The target was a lipocalin-like domain-containing protein from Cyclobacteriaceae.

Target sequence: MKLRSLLLGLLAFVLFACPDKEDEIPSGSLNVEATVDGKSWKGSGNSRITGVAGFTVFAIGAGATDRSNLAFTLDAERTGNFDLTGKALWTTSDQVVHNATSGTLTITQLEGNKVSGTFSFTASPMTGGGPSVSITNGKFTDINIAR

Starting minibinder sequence: QTDRELLEEILEYVEQFKNEELRKKAAHMFVRFRTLVEINPEEDPKVREAIEYFHKQVKEELEEDLKKANQ

In silico complex, binder last:
Amino acid sequence: MKLRSLLLGLLAFVLFACPDKEDEIPSGSLNVEATVDGKSWKGSGNSRITGVAGFTVFAIGAGATDRSNLAFTLDAERTGNFDLTGKALWTTSDQVVHNATSGTLTITQLEGNKVSGTFSFTASPMTGGGPSVSITNGKFTDINIAR
Amino acid sequence: QTDRELLEEILEYVEQFKNEELRKKAAHMFVRFRTLVEINPEEDPKVREAIEYFHKQVKEELEEDLKKANQ
Repeated sequence: MKLRSLLLGLLAFVLFACPDKEDEIPSGSLNVEATVDGKSWKGSGNSRITGVAGFTVFAIGAGATDRSNLAFTLDAERTGNFDLTGKALWTTSDQVVHNATSGTLTITQLEGNKVSGTFSFTASPMTGGGPSVSITNGKFTDINIAR
Repeated sequence: QTDRELLEEILEYVEQFKNEELRKKAAHMFVRFRTLVEINPEEDPKVREAIEYFHKQVKEELEEDLKKANQ
């Protein structure tokens, strides 16, 4: 039995731990912000680059303490614009998953193994038939890139 | 079926495409599904419903693309 594997699992859980109360923003980096249907949203970001079938995948995600979260799936590690149609997910605090029907993400800076940029998108519930969401004024700053 | 098994099933479809453009499309569809699974690891029934729905949609589209590629 190897206790070292349990310690690595605990580190991963720290990044996604769900607090029992939602009255405070985490003390870590709040390096992602947006306006979600007119309401301010802030989250802590992470990103990862992997290869799939010979193609680069650059995933960027962020979560808030109320368990709402967003994620982007990009096909290159480069600055510039990316179409978010079918490439962005938004999950509400009550766990309704939305898929982007339109939008744009712009990577403005890639330096020091960190990524920064802007985004906006409209997303519709993947199931359940609820209303679409408008996410505007999105910005992420210096998200670390795991490789 | 576990999330890892669902992911492996789609990746097996991706690996069947010999045409680079079709394989790129399939890889992107795999990545869209993987992202859904990774950012929502909870056992909430609404999240599970979304995962199962998207898995089915991805499989159906990749199967159709493979049929076209073999014509």

All structures and outcomes came from a structure prediction model and its scoring of the interface, and none was confirmed by experiment.

## Design 1: position 53

The first design had methionine in place of Tyr53, a residue in the binder's third helix that lay against target Met126 and Thr127. It was inferior by the score, and the starting design remained the parent. Methionine reached Thr127 but not Met126, suggesting that a broad ring covered this target loop better than a flexible chain.

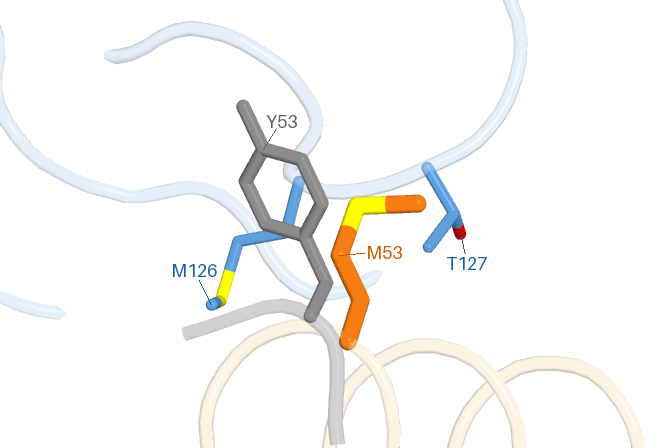
Methionine (orange) in place of Tyr53 (gray), with target Met126 and Thr127 (blue). In every panel, a dashed line is a polar contact in that particular model; only those that persist from model to model count as bonds in the text.

## Design 2: positions 23 and 30

Helix 2 received tyrosine in place of Arg23, which touched target Ala53 and Phe55, and methionine in place of Phe30, which touched target Val52. Predicted affinity was far lower, and both were discarded. The binder shifted, Tyr23 kept only Phe55, and Met30 left Val52. A looser hold on this loop was a plausible cause, though neither mutation could be blamed alone.

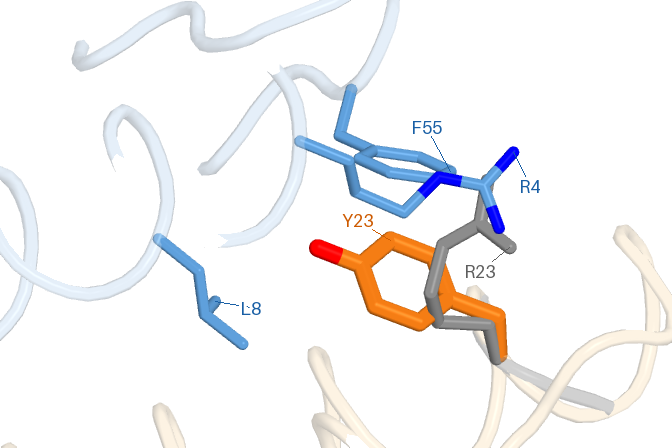
Tyrosine in place of Arg23, with target Arg4, Leu8 and Phe55 and the parent superposed on the new pose.

## Design 3: position 47

Glycine was put in place of Val47, which rested against target Gln95 from helix 3. The mutation was predicted to be strongly deleterious and was rejected. Gly47 scarcely reached Gln95, the binder moved, and its Lys46 lost a hydrogen bond to the backbone of target Asp94. Glycine probably both removed packing and loosened the helix.

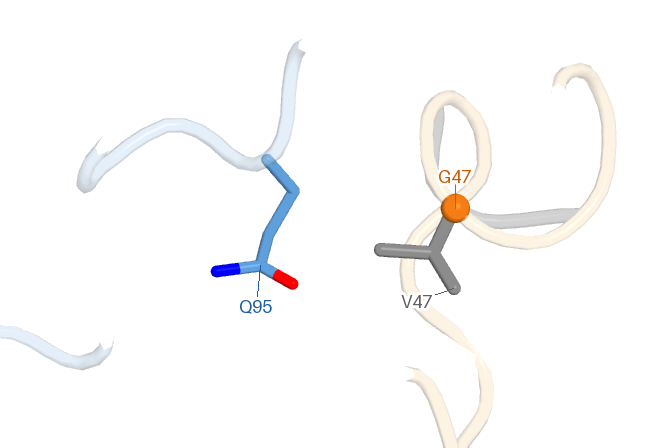
Glycine in place of Val47, with target Gln95 and the parent superposed on the new pose.

## Design 4: positions 35 and 53

This design combined isoleucine in place of Thr35 with phenylalanine in place of Tyr53. In helix 2, Thr35 had hydrogen-bonded to target Thr73 and touched target Leu89. The pair was predicted to be neutral and was not kept. In a shifted pose, Ile35 only grazed target Ala59, Ala71, Thr73 and Leu89, while Phe53 preserved the tyrosine's contacts with target Met126 and Thr127.

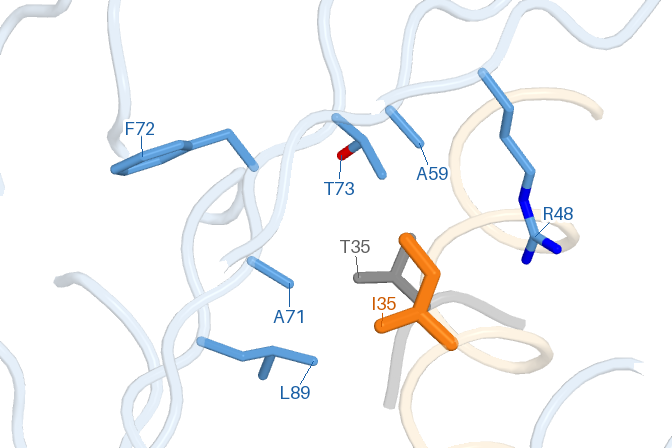
Isoleucine in place of Thr35, with target Arg48, Ala59, Ala71, Phe72, Thr73 and Leu89.

## Design 5: positions 33 and 35

Isoleucine in place of Thr35 was next paired with leucine in place of Phe33, a helix 2 residue without steady target contact. Predicted affinity was higher, and this design became the parent. The binder repositioned, setting Ile35 against target Ala71 and Leu89 and bringing its Lys24 into a salt bridge with target Asp75. A nonpolar side chain probably suited that hydrophobic patch of the target's strands. Leu33 made no steady contact, but may have helped indirectly.

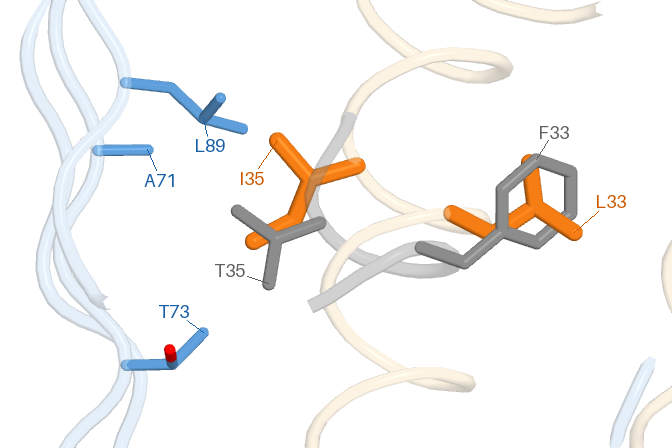
Isoleucine in place of Thr35 and leucine in place of Phe33, with target Ala71, Thr73 and Leu89.

## Design 6: position 36

Isoleucine was tested in place of Leu36, which sat in helix 2 among target Leu89, Val97 and Met126. The design was inferior by the score and was dropped. Ile36 retained Leu89 and Met126 but lost Val97. Because the two side chains are isomers, the position of the branch probably mattered more than hydrophobicity.

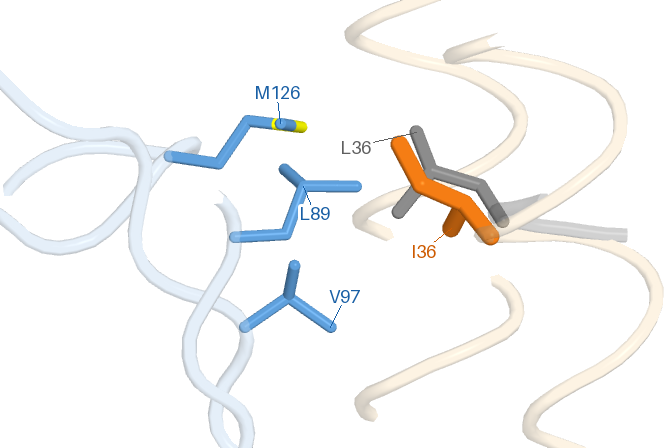
Isoleucine in place of Leu36, with target Leu89, Val97 and Met126.

## Design 7: position 42

Lysine in place of Glu42 reversed the charge of a binder loop residue that lightly brushed target Arg67. Predicted affinity was essentially unchanged, and the parent stood. Lys42 had no steady target contact, suggesting that this peripheral position contributed little.

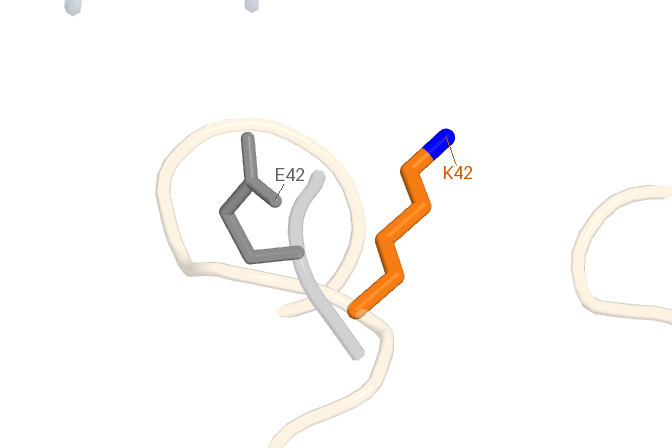
Lysine in place of Glu42, with the parent superposed on the new pose and no target residue close enough to draw.

## Design 8: positions 30 and 38

Helix 2 received tyrosine in place of Phe30, which touched target Val52, and leucine in place of Glu38, which had no steady contact in this parent. The combination was predicted to be neutral and was not retained. Tyr30 still met Val52 and Leu38 found no lasting partner, consistent with a largely unaltered interface.

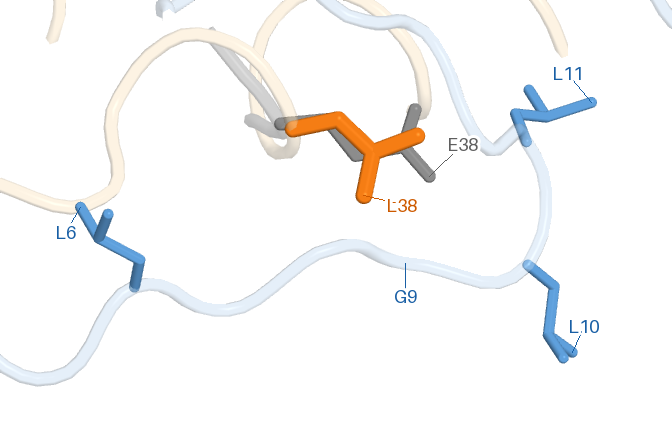
Leucine in place of Glu38, with target Leu6, Gly9, Leu10 and Leu11.

## Design 9: position 24

Serine was introduced in place of Lys24, which leaned on target Phe55 and formed the salt bridge with target Asp75. The design was equivalent by the score, leaving the parent in place. Ser24 kept Phe55 and gave up Asp75, while binder Arg34 gained a hydrogen bond to target Thr50. The salt bridge appeared dispensable.

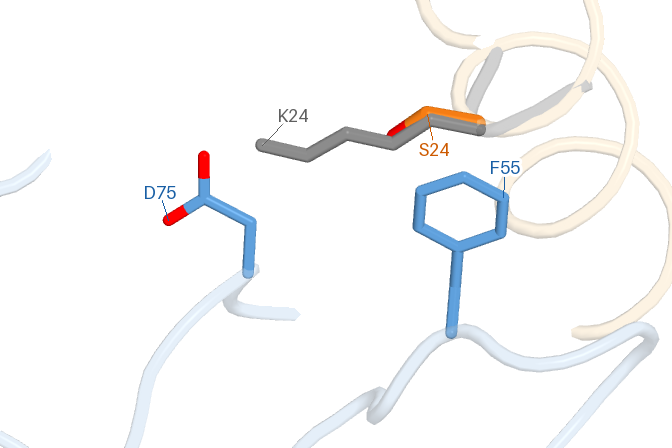
Serine in place of Lys24, with target Phe55 and Asp75.

## Design 10: positions 8 and 35

This design carried arginine in place of Glu8, a helix 1 residue with no steady target contact, and threonine in place of Ile35, which lay against target Ala71 and Leu89. The pair was predicted to be deleterious and was discarded. Arg8 found no partner, and Thr35 only skimmed the hydrophobic patch. This supported a nonpolar residue at position 35, although the charge reversal could also have contributed.

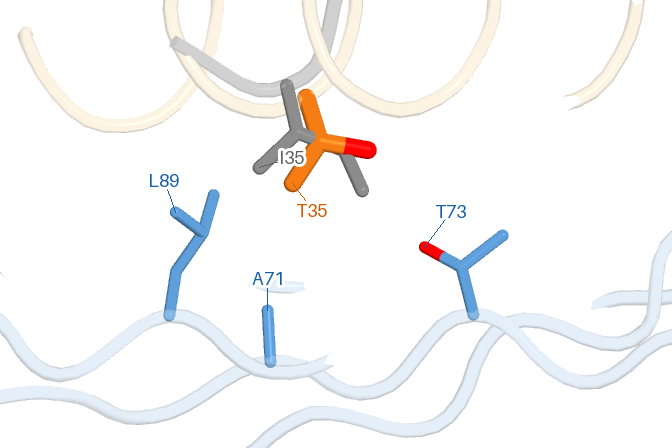
Threonine in place of Ile35, with target Ala71, Thr73 and Leu89.

## Design 11: positions 47 and 50

Helix 3 received threonine in place of Val47, which touched target Gln95 and Val97, and tryptophan in place of Ala50, which touched target Val97 and Met126. Predicted affinity fell sharply, and neither was kept. Trp50 spread over target Gln95, Val96, Val97, Met126 and Thr127 and hydrogen-bonded to the Gln95 backbone. However, Thr47 hardly reached Gln95, and binder Ile35, Leu36 and Ile39 lost contacts. The large ring may have wedged helix 2 away, but its effect could not be separated from the loss of valine.

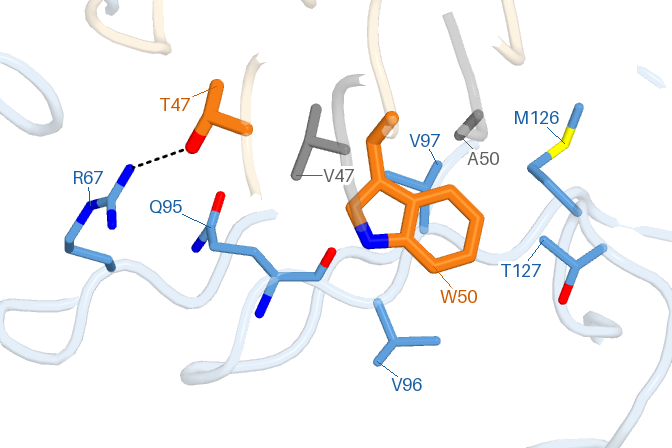
Tryptophan in place of Ala50 and threonine in place of Val47, with target Arg67, Gln95, Val96, Val97, Met126 and Thr127.

## Design 12: positions 42 and 47

Tryptophan in place of Glu42, near target Arg67, was combined with arginine in place of Val47, beside target Gln95 and Val97. The design was inferior by the score and was set aside. Trp42 lay against Arg67, and Arg47 traded the valine's packing for a hydrogen bond to target Thr91. Glycine, threonine and arginine at position 47 had all accompanied losses, suggesting a preference for a compact hydrophobic side chain.

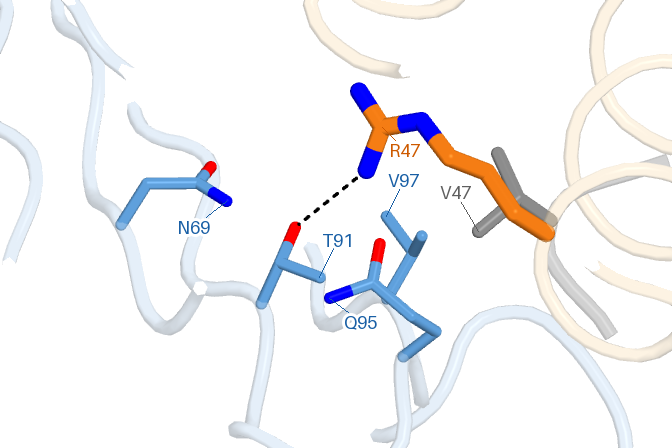
Arginine in place of Val47, with target Asn69, Thr91, Gln95 and Val97.

## Design 13: position 53

Phenylalanine in place of Tyr53, the neighbor of target Met126 and Thr127, was now tested alone. It was predicted to be neutral, and tyrosine stayed. Phe53 held both contacts, as methionine had not, implying that the ring mattered more than its hydroxyl.

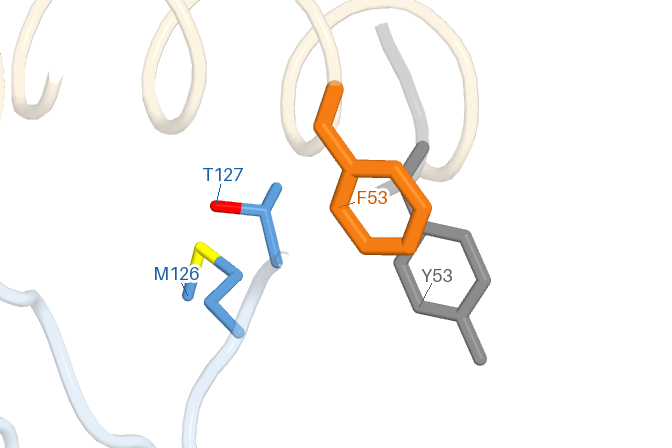
Phenylalanine in place of Tyr53, with target Met126 and Thr127.

## Design 14: position 24

Tyrosine was put in place of Lys24, which contacted target Phe55 and Asp75. Predicted affinity stayed about the same, and the mutation was not adopted. Tyr24 touched both residues without a salt bridge. As with serine, a positive charge seemed unnecessary here.

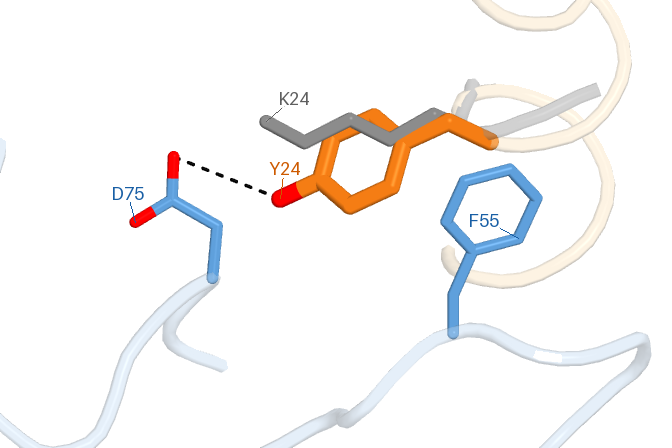
Tyrosine in place of Lys24, with target Phe55 and Asp75.

## Design 15: positions 15 and 34

This design had lysine in place of Glu15, a helix 1 residue lacking steady target contact, and glutamine in place of Arg34, which grazed target Thr50 from helix 2. It was superior by the score and became the parent. Lys15 made no steady contact, Gln34 lightly touched target Arg48 and Thr50, and binder Glu38 regained its original salt bridge with Arg48. Removing a positive charge near Arg48 may have favored that pairing, but neither mutation was tested alone.

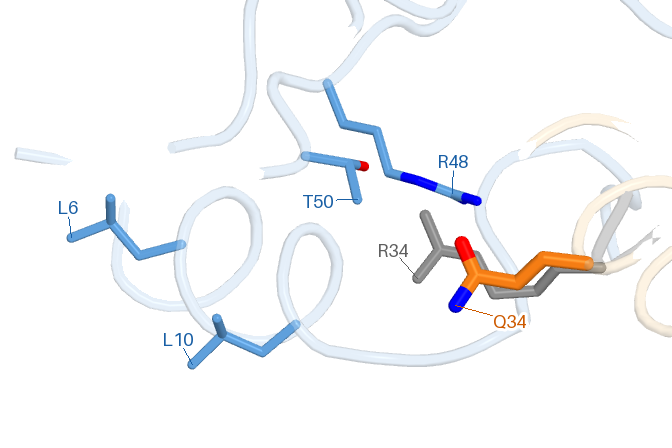
Glutamine in place of Arg34, with target Leu6, Leu10, Arg48 and Thr50.

## Design 16: positions 32 and 35

Helix 2 received proline in place of Arg32 and methionine in place of Ile35. Arg32 had touched target Thr73 and Leu89 and hydrogen-bonded to target Asn99 and the Gly86 backbone, while Ile35 had touched target Ala71. The pair was predicted to be neutral and was not carried forward. In a shifted pose, Pro32 kept Thr73 and Leu89 without the hydrogen bonds, and Met35 reached target Ala59 as well as Ala71. New packing may have offset the lost bonds and proline's usual cost in a helix.

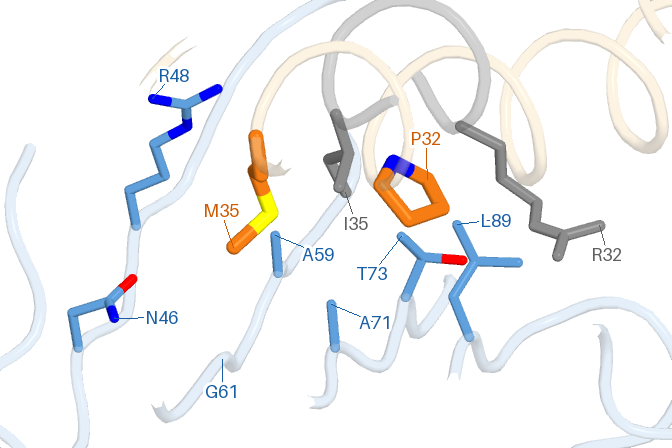
Proline in place of Arg32 and methionine in place of Ile35, with target Asn46, Arg48, Ala59, Gly61, Ala71, Thr73 and Leu89.

## Design 17: position 31

Asparagine was tested in place of Val31, a helix 2 residue resting on target Val57. Predicted affinity was lower, and valine was retained. Asn31 still met Val57, but the binder moved and its Arg23 lost a hydrogen bond to the backbone of target Ala53. A polar amide was probably a poor match for this nonpolar surface.

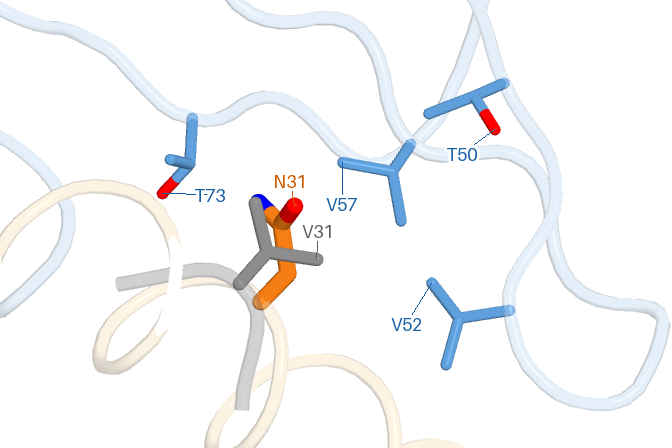
Asparagine in place of Val31, with target Thr50, Val52, Val57 and Thr73.

## Design 18: position 27

Glutamate was introduced in place of Ala27, which touched target Val52 from helix 2. The mutation was predicted to be beneficial and was kept. Glu27 hydrogen-bonded to the backbone of target Val52, Ala53 and Phe55, and lay against these residues and Val57. The pose changed, bringing binder Leu11 and Lys15 onto the same loop. The carboxylate likely anchored the loop through its backbone NH groups, which alanine's methyl could not do.

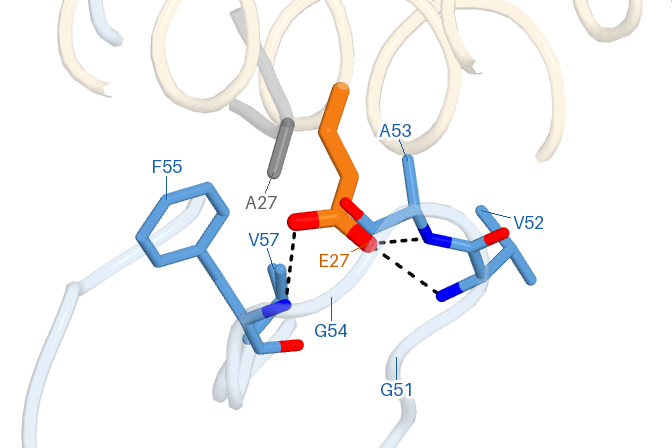
Glutamate in place of Ala27, with target Gly51, Val52, Ala53, Gly54, Phe55 and Val57.

## Overall result

Design 18 was the best overall, with a confidently modelled interface and far higher predicted affinity than the start. It carried lysine in place of Glu15, glutamate in place of Ala27, leucine in place of Phe33, glutamine in place of Arg34 and isoleucine in place of Thr35.

Final sequence: QTDRELLEEILEYVKQFKNEELRKKAEHMFVRLQILVEINPEEDPKVREAIEYFHKQVKEELEEDLKKANQ

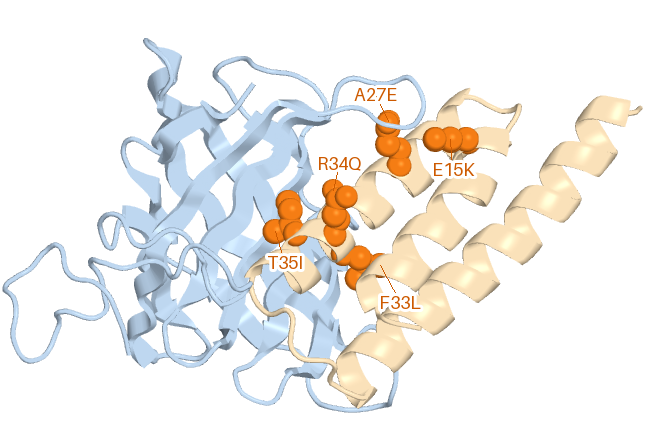
The final complex, with the target in pale blue, the binder in pale orange and side chains that differ from the start as orange spheres.

## What the predictions favored

The predictions favored a binder whose second helix lay across the target's strands and held the loop from Val52 to Phe55. The clearest gain came from glutamate at binder position 27, bonding to that loop's backbone, with Arg23 and an aromatic residue at 30 alongside. Against the strands, nonpolar side chains were preferred: valine at 31, leucine at 36 and probably isoleucine at 35. Near target Arg48, an uncharged residue at 34 beside binder Glu38 appeared suitable, although the evidence came from paired mutations. In helix 3, the favored arrangement was valine at 47, probably a small residue at 50, and an aromatic ring at 53.

Positions 24 and 42 tolerated changes in charge. The predictions disfavored asparagine at 31, isoleucine at 36, methionine at 53, the joint replacement of Arg23 and Phe30, and every design that gave up Val47, even when a tryptophan added contacts nearby.